# A minibinder against an SRPBCC family protein

The surface this binder covers belongs to an SRPBCC family protein from Myxococcota, possibly one domain of a longer chain. It combines a helix rich in small and nonpolar side chains with neighbouring loops, where leucines and prolines lie among arginines.

Target sequence: MKTQAHILLEESFGVPPEVLFAALADHEGMSAWMGARVRVVAGPADGGVGTLRRVHARGLSFDEEVTYFDPPRRMVYRIVRGVPLVRFHRGEILVEPWGETGSRLTWDILLDARLPGVARAIAAGLEPQLRAGLSNLRAQLAAAAA

Starting minibinder, 82 residues: SITKEEVLQKVDFIKQILKEGIEKASGETAKILRKLQSSLEKFVEKYLDDDDDDDDDEFESLDDIYDFLSKLTKVVEPLISQ

This is the structural model for those sequences.
Amino acid sequence: MKTQAHILLEESFGVPPEVLFAALADHEGMSAWMGARVRVVAGPADGGVGTLRRVHARGLSFDEEVTYFDPPRRMVYRIVRGVPLVRFHRGEILVEPWGETGSRLTWDILLDARLPGVARAIAAGLEPQLRAGLSNLRAQLAAAAA
Amino acid sequence: SITKEEVLQKVDFIKQILKEGIEKASGETAKILRKLQSSLEKFVEKYLDDDDDDDDDEFESLDDIYDFLSKLTKVVEPLISQ
């Protein structure tokens, strides 16, 4: 299936993979750096598979479900409710060791939407938000390490 | 409940912000906004220009259409404010 829109972010961090992944998998903690409010509605204590998280951003509200969880390396999630414009969504976070002491994030988001142009519009608005969020996260992690 | 007039007012609002956004934008953003403009025009022709209230199985009521358009507005607004 050919995807209408694709966001791919590849960024390095000065913390080990375990530290980066823990921050990315801290669903409610994401509220501090992403510019969104995130609340865990249901799911296992470790935030893994089956976690349902409710996100409020830019006047939209939607639910995401974690469908794959392999700390400290990989998490996959999808929108399950709240965005009727979206036909298909898959978010994937991959964390790998980088250099001697760092880590590298690959954040891969696929989107298809019902109306032509909507998926690309969503991606165009979302990508800058994610980049700004990752900049905030980098600063947060750097401060905690000091 | 939402009236047809309220739905059409929402359409007009989205058309206006798309028009203004296209005038300011360049490159890929302008291309996306023009595609959305075309998609909105086709949506209106398909679902709102027919006096038959059963516009499509996918939209059961004017409330559903209005909700859809409200969310579309939230998708468009970031593109024209940046």

The binder's helix 2 lies along target residues Leu115 to Ala121. Its helix 3 reaches target Arg58, Leu60, Pro84, Leu85 and the helix around Ala121, while the loop between them meets target Arg114. Every structure and every effect on binding described here comes from computation, not experiment.

Each trial makes replacements in the incumbent, the best binder so far, and is judged against it.

## 1. The connecting loop and helix 3

Does the binder become worse than the incumbent after Glu58→Arg and Leu79→Ile?

Result: Yes, it is predicted to bind worse, and the starting design stays. Binder Glu58 forms a salt bridge with target Arg114, whereas the new arginine keeps only a backbone hydrogen bond. Ile79 touches target Ala121 and Ala124, as leucine does. Placing one positive charge beside another is the likelier cost, though the pair is not separated.

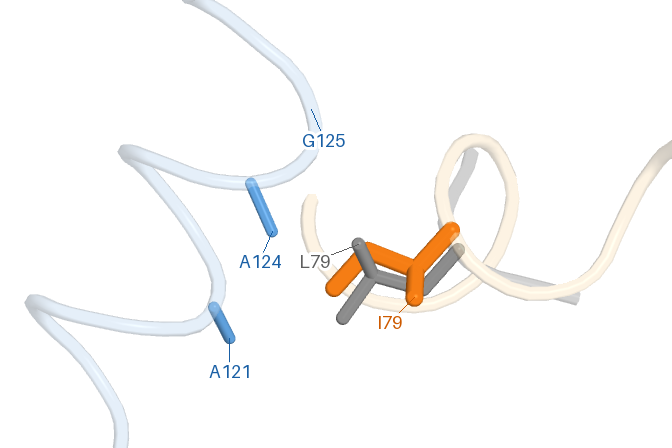
Leu79→Ile beside target Ala121, Ala124 and Gly125, with the old side chain gray, the new one orange and target residues blue. Only one of the repeated predictions is pictured each time, with dashes for its possible hydrogen bonds; only those that persist from model to model count as bonds in the text.

## 2. Positions 32 and 78

Is binding enhanced by Ile32→Tyr with Pro78→Ile?

Result: No, predicted binding is greatly diminished. In the incumbent, Ile32 rests against target Arg120 and Ala121, and Pro78 against target Arg58. The variant cannot be placed reliably, so its contacts are unknown. Tyrosine may be too bulky against the target helix, but either replacement could be responsible.

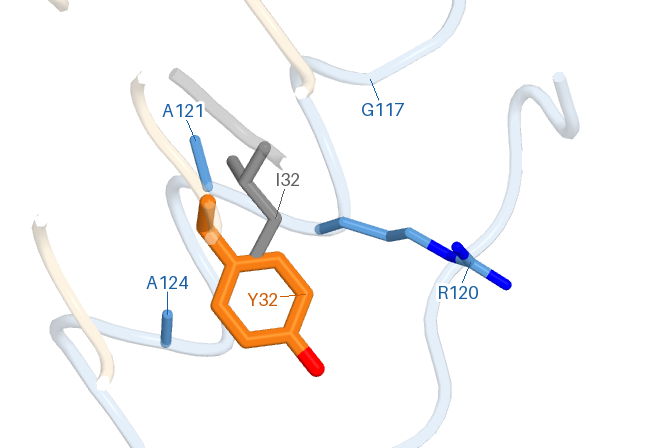
Ile32→Tyr with target Gly117, Arg120, Ala121 and Ala124.

## 3. Positions 36 and 59

Before Leu36→Phe and Phe59→Leu go on the order sheet, do they hurt binding?

Result: Yes, modelled binding suffers badly. Binder Leu36 fits against target Gly117, Val118 and Ala121, and Phe59 leans on target Arg114. No dependable bound arrangement emerges for the variant. A rigid ring might crowd the first site, while removing one might weaken the second.

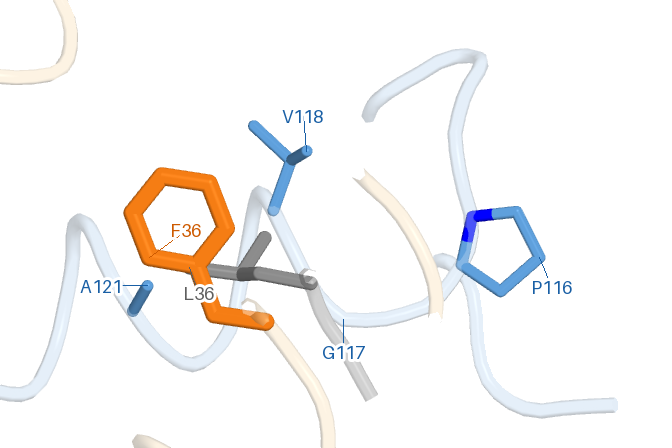
Leu36→Phe with target Pro116, Gly117, Val118 and Ala121.

## 4. Helices 2 and 3

Do Leu36→Val, Lys71→Glu, Lys74→Tyr and Leu79→Ile make a worse binder?

Result: No, it is expected to bind about the same, and the incumbent stays. The shorter Val36 keeps target Gly117 but loses Val118 and Ala121. Glu71 trades target Leu60 for Val83 and hydrogen-bonds to the backbone of Leu85. Tyr74 adds target Gly59 to Leu60, and Ile79 preserves leucine's contacts. Gains and losses may cancel.

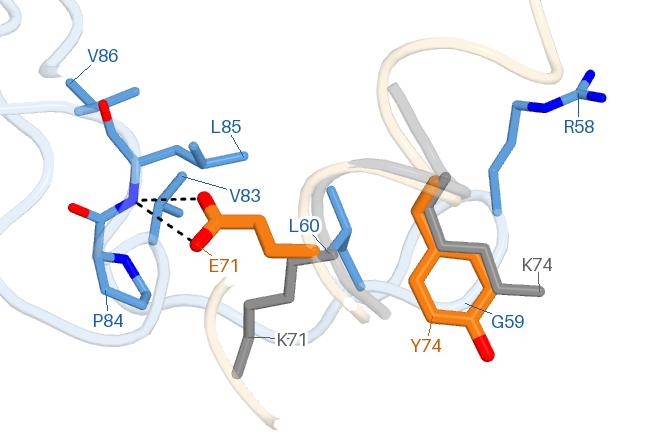
Lys71→Glu and Lys74→Tyr among target Arg58 to Leu60 and Val83 to Val86.

## 5. Late in helix 3

Does Leu79→Val enhance binding?

Result: No, predicted binding is essentially unaltered, so leucine remains. Valine still reaches target Ala121 but falls short of Ala124. Since this replacement stands alone, we can infer that the Ala124 contact contributes little here.

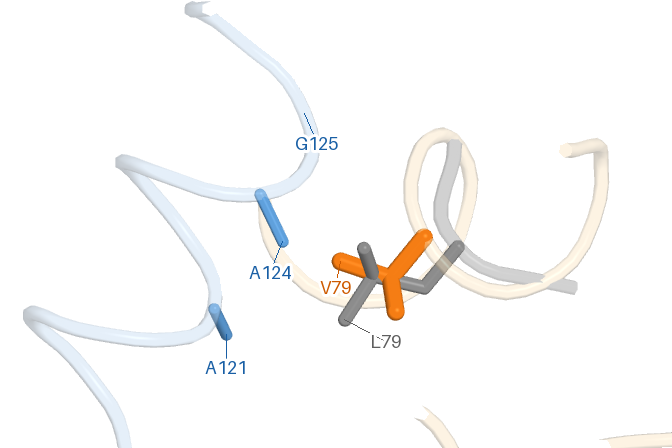
Leu79→Val near target Ala121, Ala124 and Gly125.

## 6. Positions 36, 59, 67 and 68

Would ordering Leu36→Ser, Phe59→Asp, Asp67→Tyr and Phe68→Leu cost us binding?

Result: Yes, the computed loss is large, and the variant's position on the target is uncertain. In the incumbent, Phe68 covers target Leu85 and Leu115, while Asp67 only grazes Pro84. Shrinking Phe68 while making Leu36 and Phe59 polar plausibly strips away too much nonpolar surface, though no single replacement can be blamed.

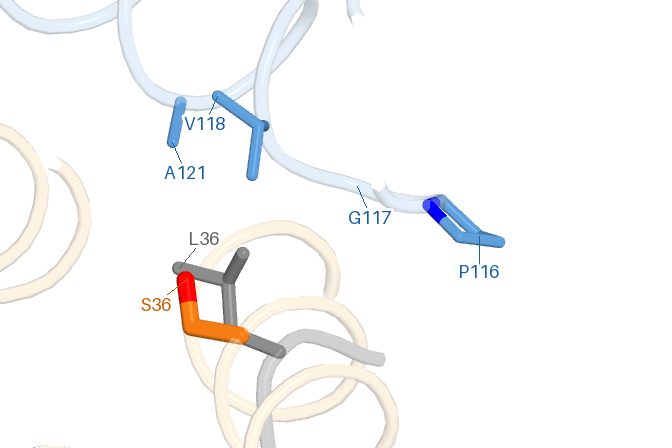
Leu36→Ser, with the variant laid onto the earlier design's pose, near target Pro116, Gly117, Val118 and Ala121.

## 7. Positions 32, 43, 67 and 68

Is the binder worse after Ile32→Trp, Phe43→Tyr, Asp67→Glu and Phe68→Tyr?

Result: Yes, it is predicted to bind far worse, with no trustworthy model of the complex. Both binder phenylalanines normally touch target Leu115, and added hydroxyls could be costly if buried there without partners. Tryptophan also brings a large ring to position 32, as in trial 2. Both explanations remain inferences.

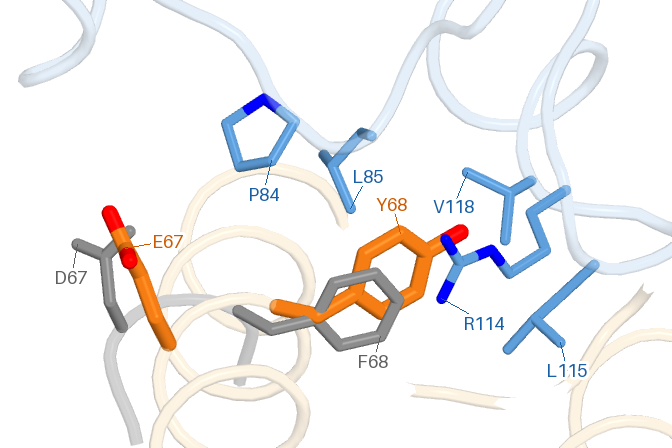
Phe68→Tyr and Asp67→Glu with target Pro84, Leu85, Arg114, Leu115 and Val118.

## 8. Position 74 in helix 3

Is binding enhanced by Lys74→Ile?

Result: Yes, predicted binding is enhanced, and this variant becomes the incumbent. Lysine touches target Leu60; isoleucine touches Gly59 as well, and neighbouring binder Val75 now reaches target Leu85. A branched nonpolar side chain probably suits the leucine better than a flexible, charged one, especially with target Arg58 nearby.

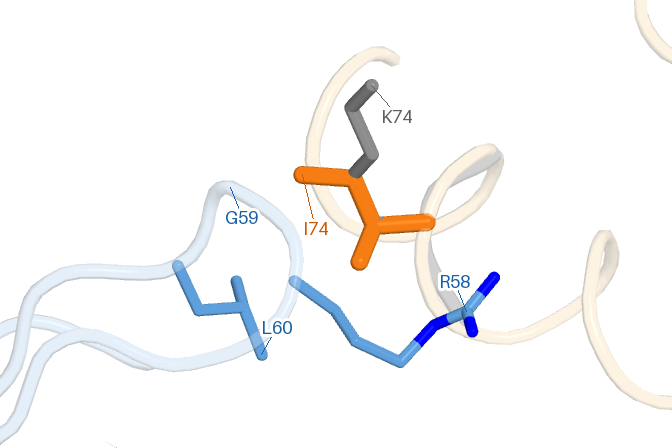
Lys74→Ile beside target Arg58, Gly59 and Leu60.

## 9. Positions 60 and 79

Before we order Glu60→Gly with Leu79→Phe, does the pair hurt binding?

Result: Yes, modelled binding suffers, and the incumbent stays. Binder position 60 has no lasting target contact in either form, and Phe79 meets the same alanines as leucine. Elsewhere, binder Glu58 loses its packing against target Arg114, and Val75 loses target Leu85. Glycine might loosen the loop, but the contacts do not settle the cause.

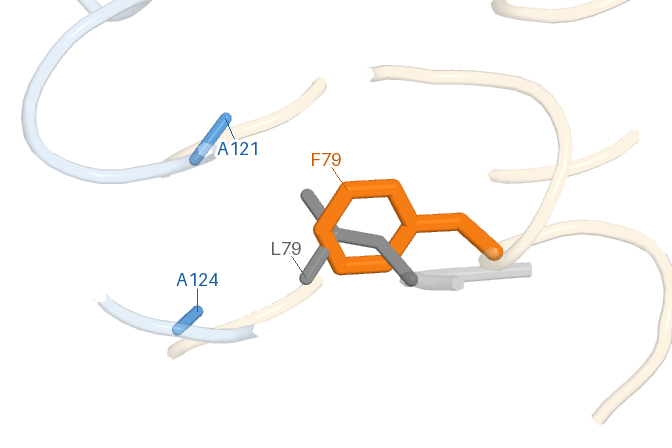
Leu79→Phe against target Ala121 and Ala124.

## 10. Position 35 in helix 2

Does Lys35→Asp leave us with a worse binder?

Result: No, it is predicted to bind about the same, and it is not adopted. Lysine lies against target Pro116 and Gly117. Aspartate keeps Pro116 and forms salt bridges with target Lys2 and Arg120, while binder Tyr47 gains a hydrogen bond to target Arg114. The charges match, but exposed salt bridges may barely repay the water they displace.

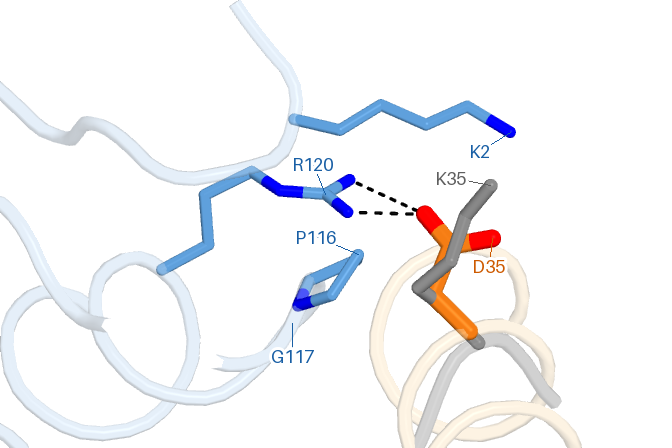
Lys35→Asp with target Lys2, Pro116, Gly117 and Arg120.

## 11. Along helix 3

Do Lys71→Asn and Pro78→Asn enhance binding?

Result: Yes, computed binding is enhanced, and both pass into the new incumbent. Asn71 keeps target Pro84 and Leu85 but gives up Leu60 and a hydrogen bond to the backbone of target Gly82. Asn78 retains proline's contact with target Arg58 and adds a hydrogen bond to its backbone.

Binder Gln82 also gains a bond to the backbone of target Ala124, although binder Glu58 loses its Arg114 salt bridge. The new hydrogen bonds, or relief of proline's strain on the helix, could explain the gain, which belongs to the pair.

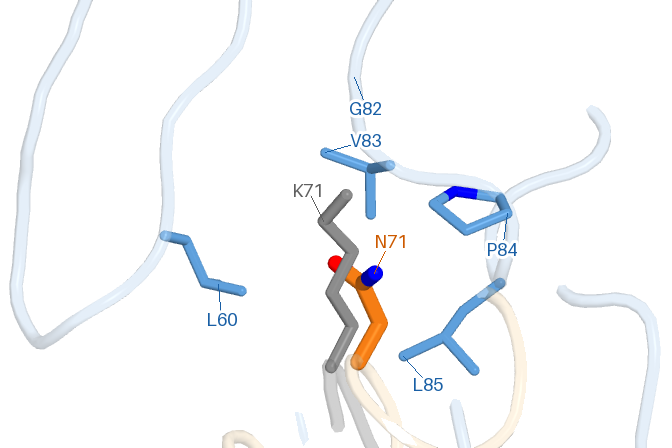
Lys71→Asn with target Leu60, Gly82, Val83, Pro84 and Leu85.

## 12. Position 58 in the loop

If Glu58→Asp goes on the order sheet, does binding suffer?

Result: No, it is predicted to be essentially neutral, and glutamate stays. In this incumbent, Glu58 pairs with target Arg87 and makes a backbone hydrogen bond to Arg114. Aspartate keeps that bond but moves its salt bridge to Arg114 and nestles against it. One arginine partner seems about as good as the other.

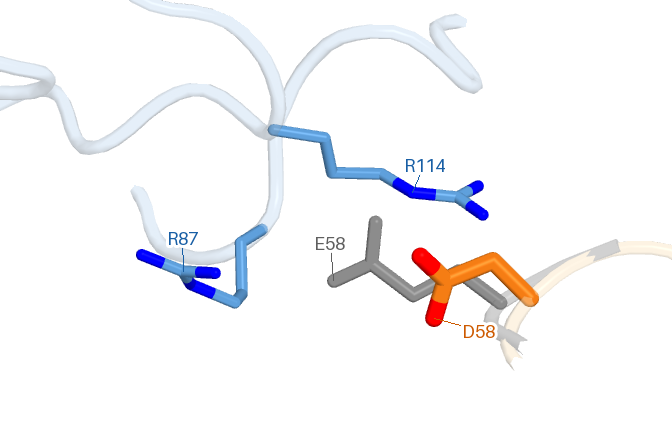
Glu58→Asp with target Arg87 and Arg114.

## 13. Positions 58 and 79

Is the binder worse than the incumbent after Glu58→Ser and Leu79→Tyr?

Result: No, it is expected to bind about the same, and neither is kept. Serine gives up the salt bridge and only brushes target Arg114. Tyr79 spans target Ala121 and Ala124, where leucine now touches just Ala121. Binder Ile32 and Val75 lose Ala121, and Gln82 loses its bond to Ala124. The acid at 58 appears dispensable, unless tyrosine compensates.

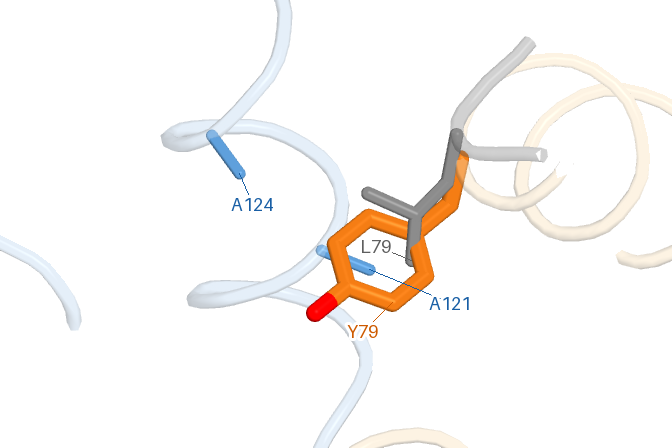
Leu79→Tyr beside target Ala121 and Ala124.

## 14. Helix 2 and the loop

Is binding enhanced by Lys35→Asp, Leu36→Ile, Ser39→Gly and Glu58→Asp together?

Result: Yes, predicted binding is enhanced, and all four enter the incumbent. Asp35 pairs with target Lys2 and Arg120, and Asp58 with target Arg114. Ile36 keeps leucine's contacts with target Gly117 and Val118. Gly39 surrenders serine's hydrogen bond to the backbone of target Pro116 and hardly meets the surface.

Elsewhere, binder Ile32 gains target Gly117, Leu72 gains Leu115, and Val75 loses Ala121. Binder Gln82 shifts its backbone partner from Ala124 to Gly125. Each aspartate is neutral alone in trials 10 and 12, so the gain may involve positions 36 and 39, perhaps through closer seating of helix 2, or need the whole combination.

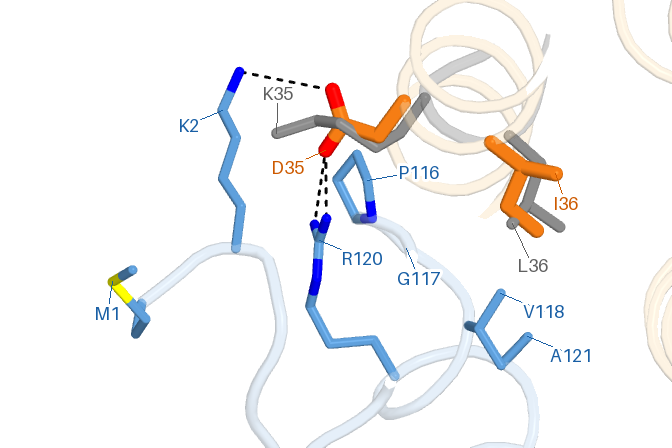
Lys35→Asp and Leu36→Ile with target Met1, Lys2, Pro116 to Val118, Arg120 and Ala121.

## 15. The binder's C-terminal end

Would ordering Leu79→Phe with Gln82→Leu hurt binding?

Result: No, the modelled effect is essentially neutral, and the incumbent stays. Phe79 adds target Ala124 to Ala121. Leu82 exchanges glutamine's hydrogen bonds to target Arg58 and the Gly125 backbone for nonpolar contact with Ala124 and Gly125, apparently an even trade. Phenylalanine's tolerance here casts some suspicion on Glu60→Gly in trial 9.

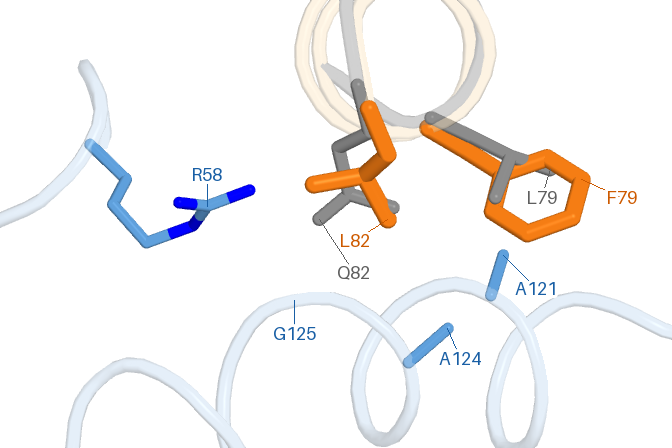
Gln82→Leu and Leu79→Phe with target Arg58, Ala121, Ala124 and Gly125.

## 16. Positions 39 and 82

Do Gly39→Trp and Gln82→Tyr make a worse binder?

Result: Yes, it is predicted to bind far worse, and both are dropped. Trp39 presses against target Leu115, while binder Asp35 loses target Lys2 and Ile36 loses Gly117. Tyr82 lacks glutamine's hydrogen bonds and merely skims target Arg58. Trial 15 loses those bonds without apparent harm, so tryptophan wedging helix 2 away is the likelier explanation, though it is not tested alone.

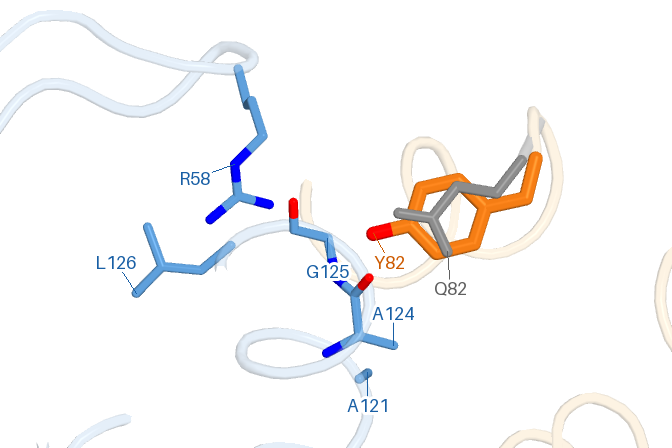
Gln82→Tyr with target Arg58, Ala121, Ala124, Gly125 and Leu126.

## 17. Positions 32, 35, 72 and 74

Is binding enhanced by Ile32→Leu, Asp35→Trp, Leu72→Val and Ile74→Phe?

Result: No, computed binding is greatly diminished, and the incumbent stays. Leu32 loses target Gly117. Trp35 spreads over target Lys2, Pro116, Gly117 and Arg120 but cannot form aspartate's salt bridges. Val72 keeps target Leu85 and Leu115, and Phe74 trades target Gly59 for Arg58.

Binder Glu28 also loses its salt bridge to target Arg120, which now lies near the like charge of binder Lys31. Binder Phe43 and Phe59 lose target Leu115 and Arg114, respectively. Despite new contacts from Asn71 and Val75, this suggests a broadly disturbed fit.

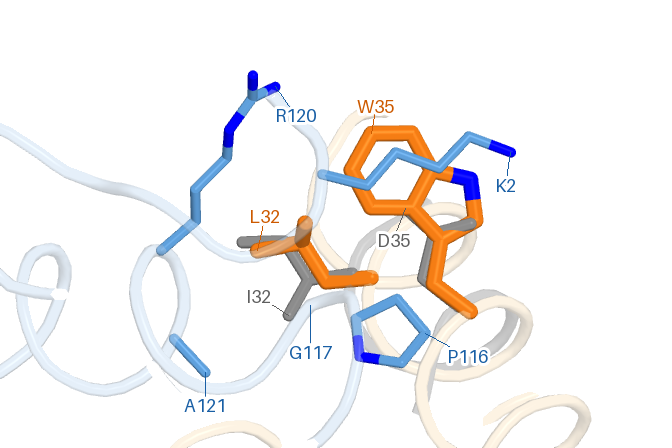
Asp35→Trp and Ile32→Leu with target Lys2, Pro116, Gly117, Arg120 and Ala121.

## 18. Helix 1 and the loop

Before Lys24→Asn and Asp52→Glu go on the order sheet, do they hurt binding?

Result: No, they are predicted to be essentially neutral, and neither is kept. Neither position makes persistent contact with the target before or after, which probably explains the indifference.

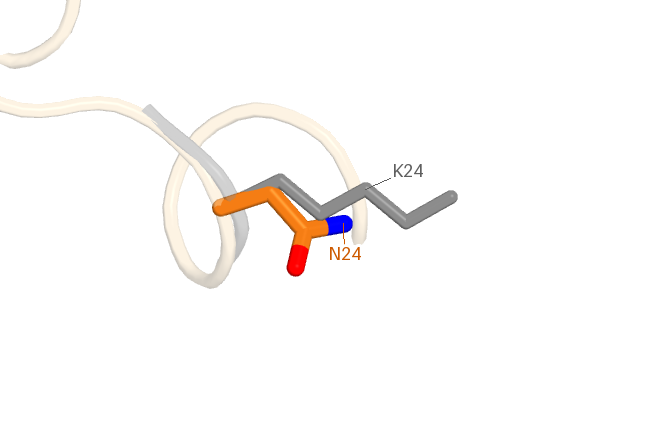
Lys24→Asn, with no target residue close enough to be drawn.

## The resulting design

The overall best is the incumbent from trial 14, carrying Lys35→Asp, Leu36→Ile, Ser39→Gly, Glu58→Asp, Lys71→Asn, Lys74→Ile and Pro78→Asn. It is predicted to bind far better than the starting design, and its interface is modelled with confidence.

Final sequence: SITKEEVLQKVDFIKQILKEGIEKASGETAKILRDIQSGLEKFVEKYLDDDDDDDDDDFESLDDIYDFLSNLTIVVENLISQ

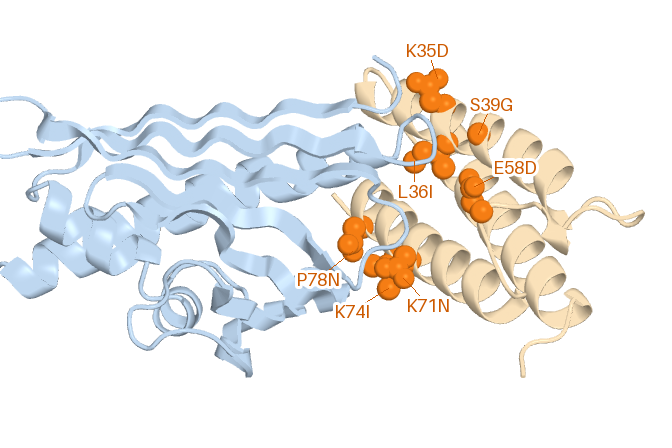
The whole final complex, with the target pale blue, the binder pale orange and side chains that differ from the start shown as orange spheres.

## What this target wants

The predictions favor a nonpolar centre. Binder Ile32 and Ile36 lie against the target helix from Gly117 to Ala121, while Phe43, Phe68, Leu72 and Val75 together cover target Leu85, Leu115 and Ile122. Binder Phe59 rests on target Arg114. Isoleucine at 74, against target Gly59 and Leu60, is the only replacement shown to improve predicted binding by itself.

Around that centre, they favor a small residue at 39 and asparagines at 71 and 78, the latter bonding to the backbone of target Arg58. Acids at binder positions 28, 35 and 58 complement target Arg120, Lys2 and Arg114, although an added salt bridge does not guarantee a gain. Position 79 accepts nonpolar and aromatic side chains of several sizes.

The predictions argue against large rings at 32, 35, 36 and 39, a positive charge at 58, glycine at 60, and shrinking or adding polarity to the interface phenylalanines. Each of these warnings comes from combined replacements, so it is firmer for the combination than for any one position.